The target is a post-transcriptional regulator from Bacillales, or possibly one domain of it: METDDRPMTEEEWVATIEYLCNSKAEEFHLFGYEHVSGEEIWLCVSEKYGKTGQPAKHQVVNDILSLKVTKFMNFMTLSAFKGTHF

The starting nanobody, numbered sequentially like the target: QVQLVETGGGLVQPGGSLRLSCAASGFLLFLYAMGWARQVPGKGLEWVSRINFFNRTYYQDSVKGRFTISRDNAKSTVYLQMNSLKPEDTAVYYCAKIIERPGGETVLWGQGTQVTVSS

This is the structural model for those sequences.
């Protein structure tokens, strides 16, 4: 395992979040949820940060990687009941 | 306590440049899409530019190539760099916090800053 001690730039961090969210969406595609986007993954994962405050970077990574399809589908269902377009 | 405060407007000649700043407080900037809209005199409010939480940017056709949206999450600030300004760019410019959800979006607006492009 390779280690790198320098801090991530903001650009690298945003790219990491996008990559992980897109990768999670692809995982859900394998379970038959073919229209899931990385943006929807981010909306789901980040919902709690508005209440709990600024997350540590490792917390964000863990939250994306551990997201279960059942939690995601519940989020989508509840958001649609409140919603307008998206 | 959510606040959006725009600065940087003013009077400029055609062909000139301005940089608008939007200072955000009371929320975590990186969680949200942000944007700029403008109200042209005698017309309704129209979107100018958006930046999503992955820093992908979107522009109305009439400003594409001339305007650039950016953000600095550490400073809680959103910018609109406006180059090659034209008289039709004259408007009140509003910063927007965009709360995106699968069922729709909600927008919180700032107070606005006047941009006037005139000889």
């Amino acid at each position: 395992m390779e280690t790198d001690d320098r801090p991530m730039t903001e650009e690298e961090w945003v790219a990491t979040i996008e990559y992980l969210c897109n990768s999670k969406a692809e995982e859900f595609h394998l379970f038959g949820y073919e229209h899931v986007s990385g943006e929807e993954i981010w909306l789901c994962v980040s919902e709690k940060y508005g209440k709990t405050g600024q997350p540590a970077k490792h917390q964000v990574v863990n939250d994306i990687l551990s997201l279960k399809v059942t939690k995601f589908m519940n989020f989508m269902t509840l958001s649609a009941f409140k919603g307008t377009h998206f | 306590q959510v606040q959006l405060v725009e600065t940087g407007g003013g009077l400029v000649q055609p062909g000139g440049s301005l940089r608008l700043s939007c200072a955000a407080s009371g929320f975590l900037l990186f969680l949200y899409a942000m944007g700029w809209a403008r109200q042209v005199p005698g017309k309704g409010l129209e979107w100018v530019s958006r930046i999503n939480f992955f820093n992908r940017t979107y522009y109305q056709d009439s400003v594409k190539g001339r305007f650039t949206i950016s953000r600095d999450n550490a400073k809680s600030t959103v910018y609109l760099q406006m180059n090659s300004l034209k008289p039709e760019d004259t408007a009140v410019y509003y910063c927007a916090k965009i709360i995106e959800r699968p069922g729709g979006e909600t927008v919180l607006w700032g107070q606005g800053t006047q941009v006037t492009v005139s000889s």

All structures and binding effects described here were computed, not measured.

The first candidate put G104->R + T106->E into the binder's CDR3. G104 had only grazed target G83, and T106 had no steady partner. The pair was predicted to be neutral, so the starting design remained the template, the best design so far and the parent of the next candidate. R104 rested against G83 and binder E100 met target L43, to no evident gain, while E106 stayed unengaged.

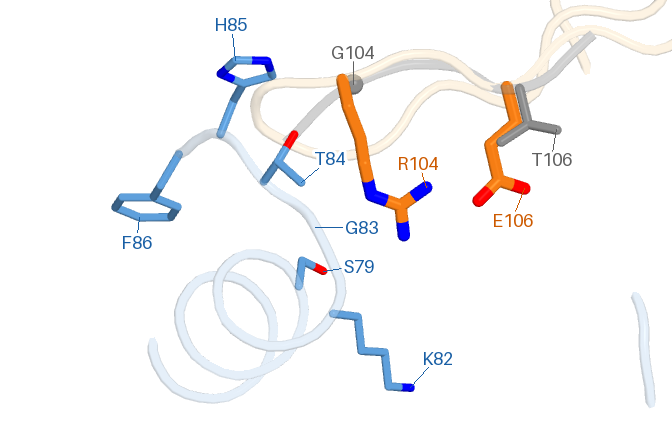
G104->R + T106->E near target G83, T84 and F86, with old side chains in gray, new ones in orange and target residues in blue. Throughout, dashed lines are the polar contacts of just the one model drawn; the discussion ignores those that don't recur across predictions.

F30->I + N55->S replaced a CDR1 ring that lay against target W42, Q54 and P55, and a CDR2 residue touching target V14. This candidate ranked lower and was dropped. It could not be placed reliably on the target. Both side chains became smaller, so lost packing at either site was a possible cause.

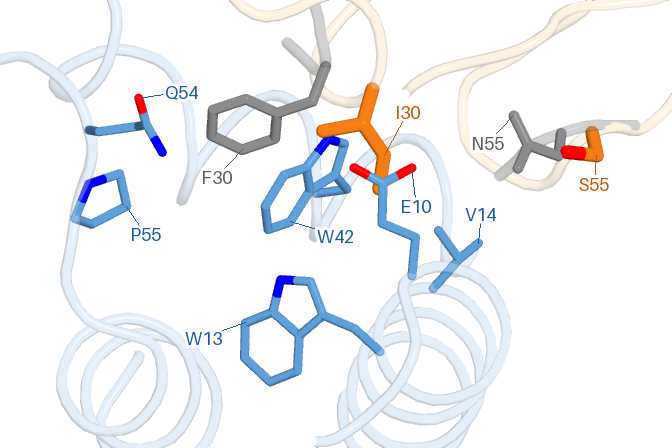
F30->I + N55->S with target V14, W42, Q54 and P55.

Next came L31->I + F53->P. In CDR1, L31 had touched target Y49, while F53 in CDR2 had covered target E39, W42 and L43. The candidate ranked higher and became the template. I31 kept Y49, added target S46 and formed a backbone hydrogen bond to W42, while P53 retained only W42. Binder L28 also reached Y49, and F30 lost target Q54. Branched isoleucine and rigid proline may have shaped the loops to fit this helix, though their contributions could not be separated.

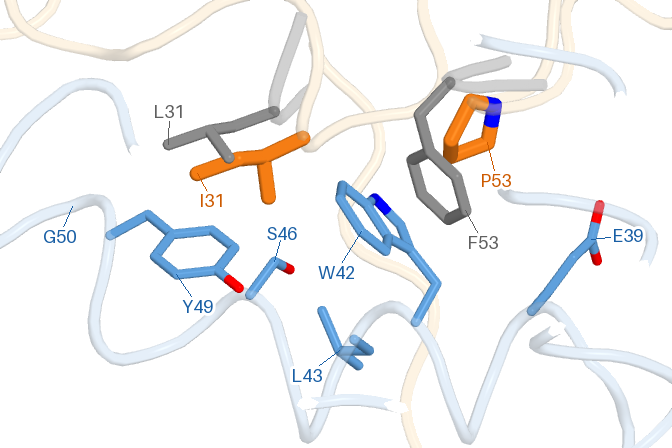
L31->I + F53->P beside target E39, W42, L43, S46 and Y49.

F54->L + R56->K altered CDR2, where F54 nestled among target I17, E18, C21, G38, E39 and W42, and R56 formed a salt bridge with E18. The modelled interaction became far weaker, and the template was kept. No dependable binding geometry emerged. Hydrophobic character and positive charge were both preserved, which suggested that shape mattered too: leucine lacks a flat ring, and lysine lacks arginine's broad hydrogen-bonding head.

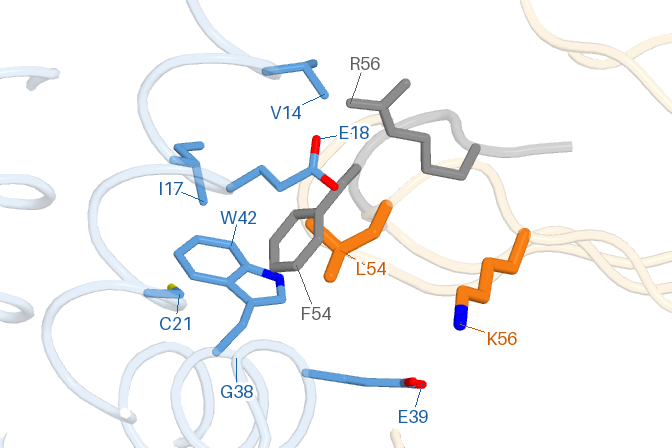
F54->L + R56->K among target I17, E18, C21, E39 and W42.

In F54->R + P102->W, the same ring was exchanged along with a CDR3 proline that touched target M76. The pair was predicted to be strongly deleterious and was discarded. Its placement was uncertain, but putting a charge into the partly nonpolar pocket around F54 was plausibly costly.

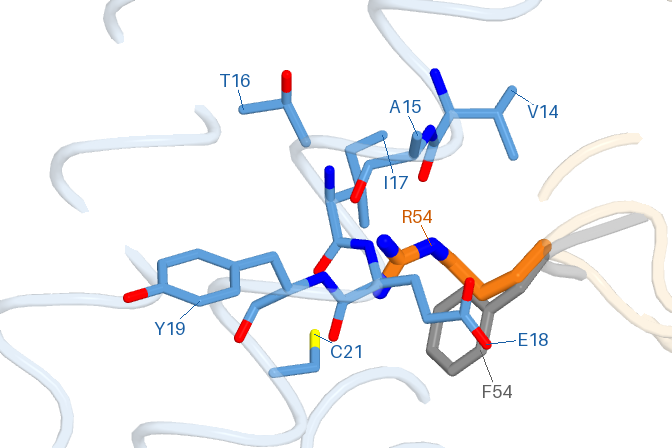
F54->R, laid onto the template's pose, near target I17, E18 and C21.

L28->S + P102->W combined that mutation beside target M76 with one in CDR1, where L28 leaned on target Y49 and G53. The ranking hardly moved, and the template stayed. S28 hydrogen-bonded to the backbone of target G50, while W102 contacted target M73 and M76 and made a backbone hydrogen bond to E40. Other CDR1 contacts shifted, with gains and losses that may have cancelled. Tolerance of W102 here pointed to F54->R as the previous candidate's main problem.

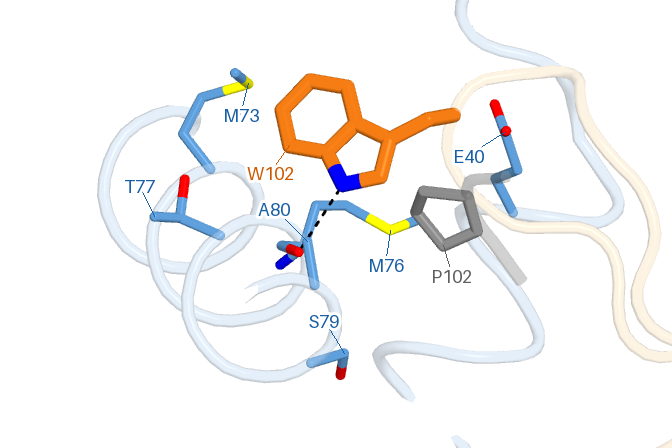
P102->W with target E40, M73 and M76.

F54->I + R56->E changed both the binder's pocket-filling ring and the arginine paired with target E18. It ranked far below the template and was set aside. Without a credible model of the complex, the reasons were inferences: isoleucine may have filled the pocket poorly, and glutamate would have faced a like charge at E18.

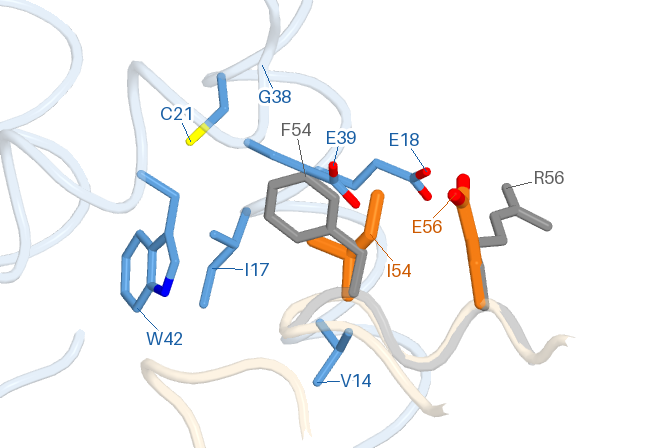
F54->I + R56->E, superimposed on the template's pose, with target I17, E18, C21 and W42.

R56->E + P102->R left F54 in place while replacing the binder's partners for target E18 and M76. These mutations were predicted to destabilize the complex greatly and were not kept. The contacts could not be established. The result fit a need for the salt bridge to E18, although R102 could also have contributed.

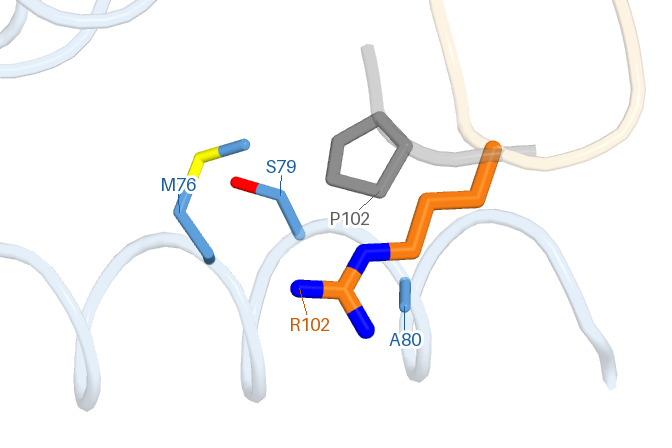
P102->R, laid onto the template's pose, beside target M76, S79 and A80.

Within CDR1, L28->H + F30->L replaced the leucine against target Y49 and G53 and the phenylalanine against target W42 and P55. The candidate ranked much lower, leaving the template unchanged. It found no well-defined position on the target. As with F30->I, an aliphatic side chain may have been a poor substitute for a ring beside W42, but neither mutation was tested alone.

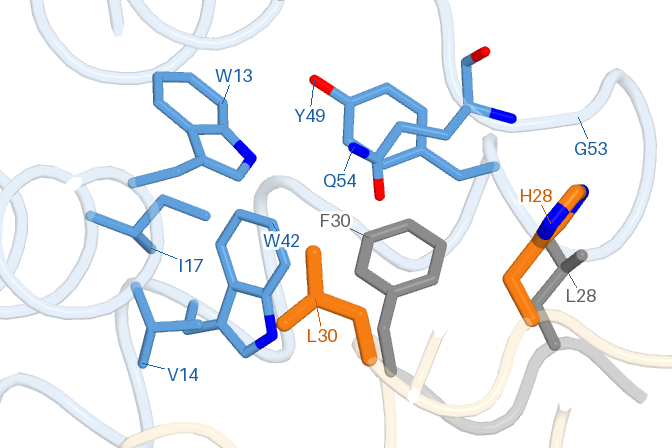
L28->H + F30->L near target W42, Y49, G53 and Q54.

I31->F + R101->I followed. Binder I31 had touched target S46 and Y49 and bonded through its backbone to W42, while R101 in CDR3 had only brushed target L43 and S79. The modelled interaction weakened sharply, and the pair was rejected. No trustworthy arrangement was available to explain this, though a bulky ring at position 31 may have fitted the helix badly.

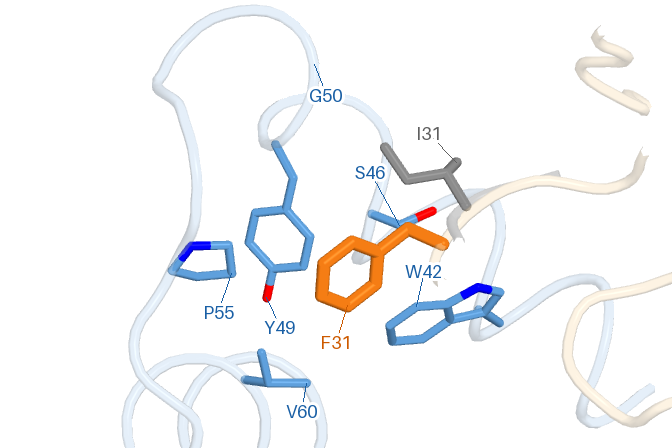
I31->F with target W42, S46 and Y49.

R101->L + P102->G changed that loosely engaged arginine and the neighboring proline on target M76. The pair was predicted to stabilize the complex and was carried into the template. L101 settled against target E40, L43, F75 and M76, and the backbone of G102 hydrogen-bonded to E40. Binder Y32 gained target L43, and N52 and P53 pressed against target E39, although CDR1 lost some other contacts. Leucine probably suited this largely hydrophobic patch, with glycine perhaps letting the loop bend toward it.

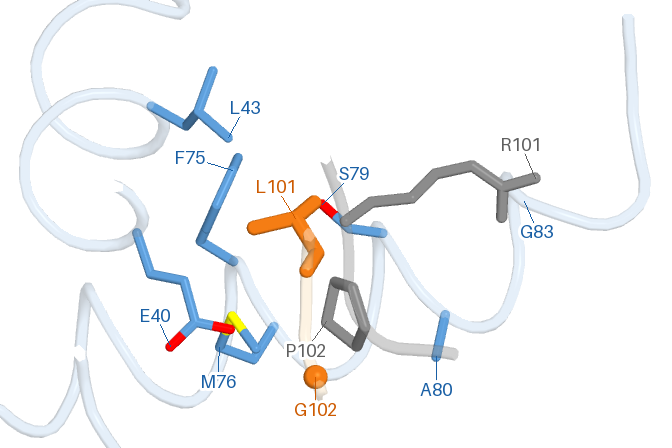
R101->L + P102->G among target E40, L43, F75 and M76.

L28->A + L101->I shortened the binder residue on target Y49 and moved the branch point of the leucine in that hydrophobic patch. This candidate ranked lower and went no further. A28 only skimmed target G50, while I101 kept target L43, F75 and M76 but traded E40 for S79. Either reduced CDR1 packing or the altered CDR3 fit could have been responsible.

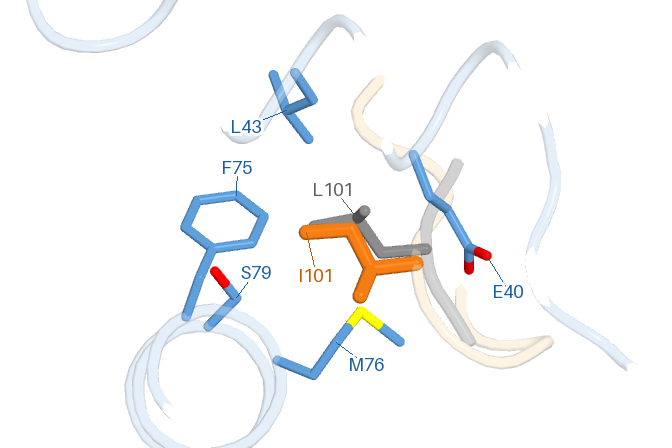
L101->I beside target E40, L43, F75, M76 and S79.

With I31->F + N55->G, the binder exchanged an isoleucine engaging target W42 and S46 and an asparagine touching target V14. The predicted effect was severely deleterious, so the template stood. F31 contacted W42, S46 and Y49 but lacked the backbone hydrogen bond, and G55 had no lasting partner. Framework N73 gained a hydrogen bond to target E10, apparently too little to offset those losses.

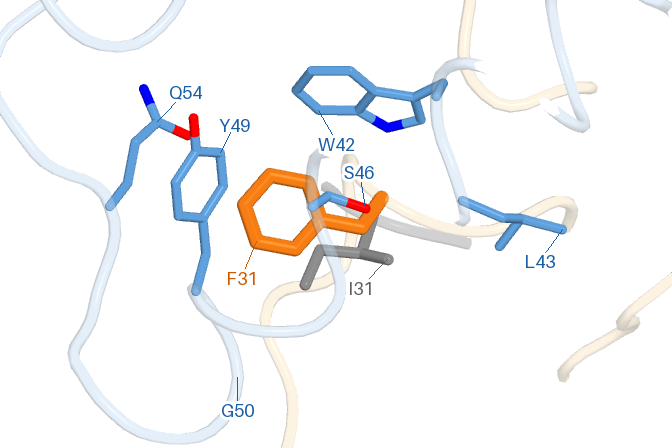
I31->F near target W42, L43, S46 and Y49.

Y32->F + F54->Y removed a hydroxyl from the CDR1 ring on target L43 and added one to the CDR2 ring in the pocket by target C21 and W42. The candidate ranked far lower and was abandoned. Its binding mode was unresolved. A snug pocket might not accommodate an extra polar group, but this pair alone could not assign the blame.

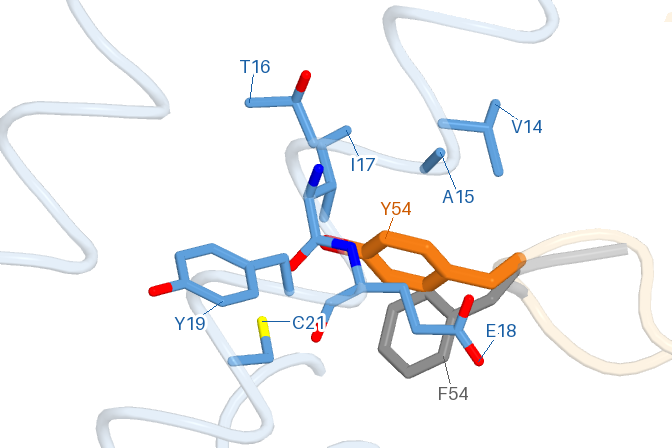
F54->Y, overlaid on the template's pose, with target I17, E18 and C21.

I31->M + L101->I varied the binder residue at target W42 and S46 and the one at target E40, L43, F75 and M76. The modelled interaction got weaker, and neither mutation was retained. M31 touched only S46, with binder F30 now supplying the backbone bond to W42. I101 again swapped E40 for target S79, hinting that leucine's shape fitted better, although methionine's flexibility may also have carried a cost.

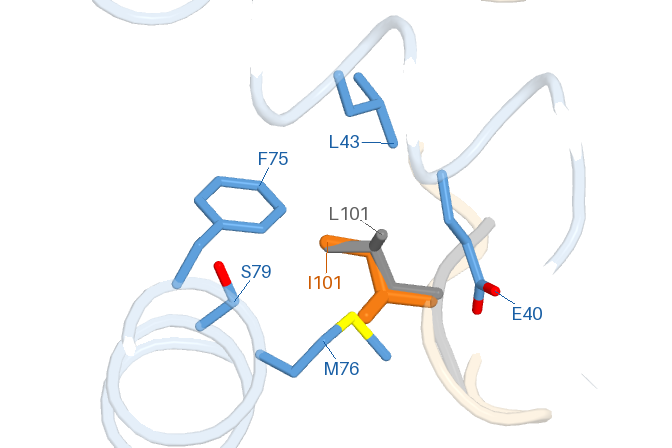
L101->I with target E40, L43, F75, M76 and S79.

F54->Y + E100->N paired a change to the pocket ring with removal of a CDR3 negative charge lying close to target E39. Together they were predicted to destabilize the complex, and the template was retained. Y54 held only target I17 and E18, N100 lightly touched target E39, E40 and L43, and binder N52 lost its hydrogen bond and packing with E39. Poorer seating of CDR2 probably outweighed any relief of repulsion.

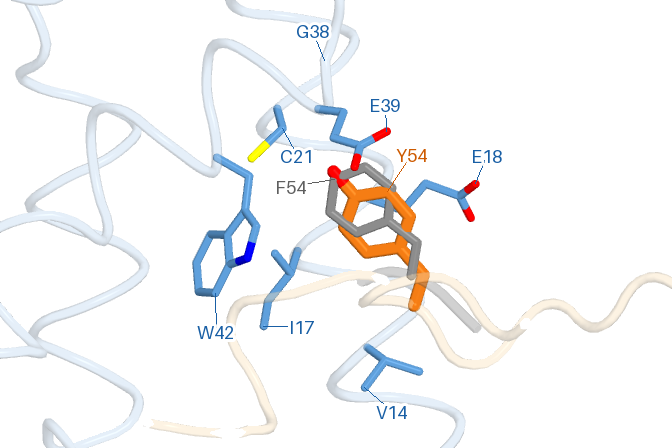
F54->Y among target I17, E18, C21, G38, E39 and W42.

R56->N + L101->K took the charge from the binder's partner for target E18 and put a charge where leucine met target E40, L43, F75 and M76. It ranked below the template and was not adopted. N56 made a hydrogen bond to E18 in place of the salt bridge. K101 lay along L43 and F75 and hydrogen-bonded to target S79, but lost E40 and M76. The new polar bonds seemed insufficient to replace charge pairing and hydrophobic burial.

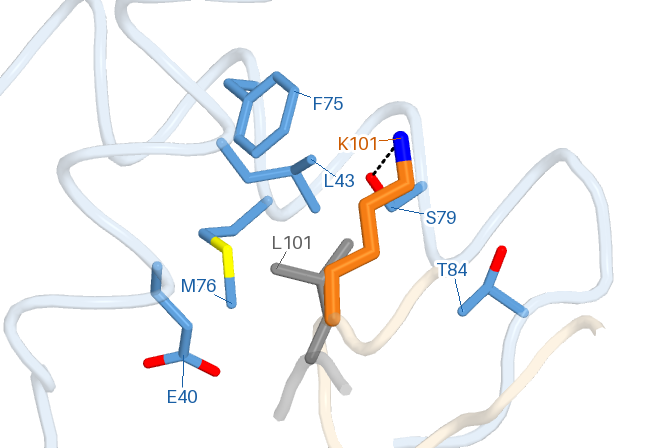
L101->K near target L43, F75, M76 and S79.

Y32->F + G104->R changed the binder tyrosine on target L43 and a CDR3 glycine with no persistent contact. The pair was predicted to be beneficial and gave the new template. F32 kept L43 and added target F86, while R104 found no steady partner. The contacts suggested that a less polar ring suited these hydrophobic neighbors, though an effect of R104 could not be excluded. They also made F54->Y the likelier liability in Y32->F + F54->Y.

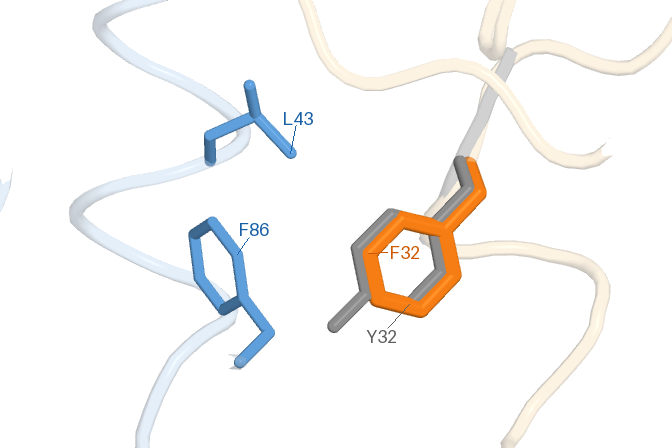
Y32->F with target L43 and F86.

This candidate was the best of the series and ranked far higher than the start, with a confidently predicted interface. It carried L31->I + Y32->F + F53->P + R101->L + P102->G + G104->R.

Its sequence: QVQLVETGGGLVQPGGSLRLSCAASGFLLFIFAMGWARQVPGKGLEWVSRINPFNRTYYQDSVKGRFTISRDNAKSTVYLQMNSLKPEDTAVYYCAKIIELGGRETVLWGQGTQVTVSS

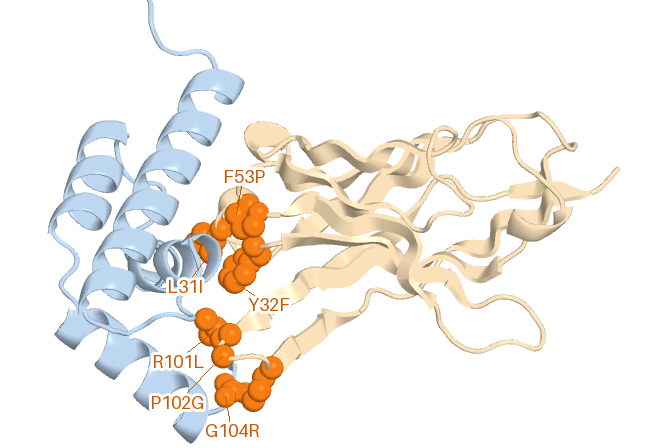
The whole final complex, with the target in pale blue, the binder in pale orange and side chains that differ from the start as orange spheres.

Against this target, the predictions favored a CDR2 with phenylalanine at 54, filling the pocket between target helices around I17, C21 and W42, and arginine at 56, paired with target E18. Binder N52 and P53 supported these at target E39, and N55 at target V14. In CDR1 they favored a ring at 30 against target W42, isoleucine at 31 with its backbone bonded to W42, and phenylalanine at 32 against target L43 and F86. In CDR3 they favored leucine at 101 on the target's L43, F75 and M76 patch, followed by a glycine whose backbone reached target E40. Binder I99 and T106 completed the final interface at target F86 and T84, respectively.

Because mutations came in pairs, each individual preference remained an inference. The predictions argued most consistently against replacing binder F54, even with tyrosine, or R56, even with lysine. They also disfavored candidates with an aliphatic residue at 30, phenylalanine or methionine at 31, a smaller residue at 55, or isoleucine or lysine at 101.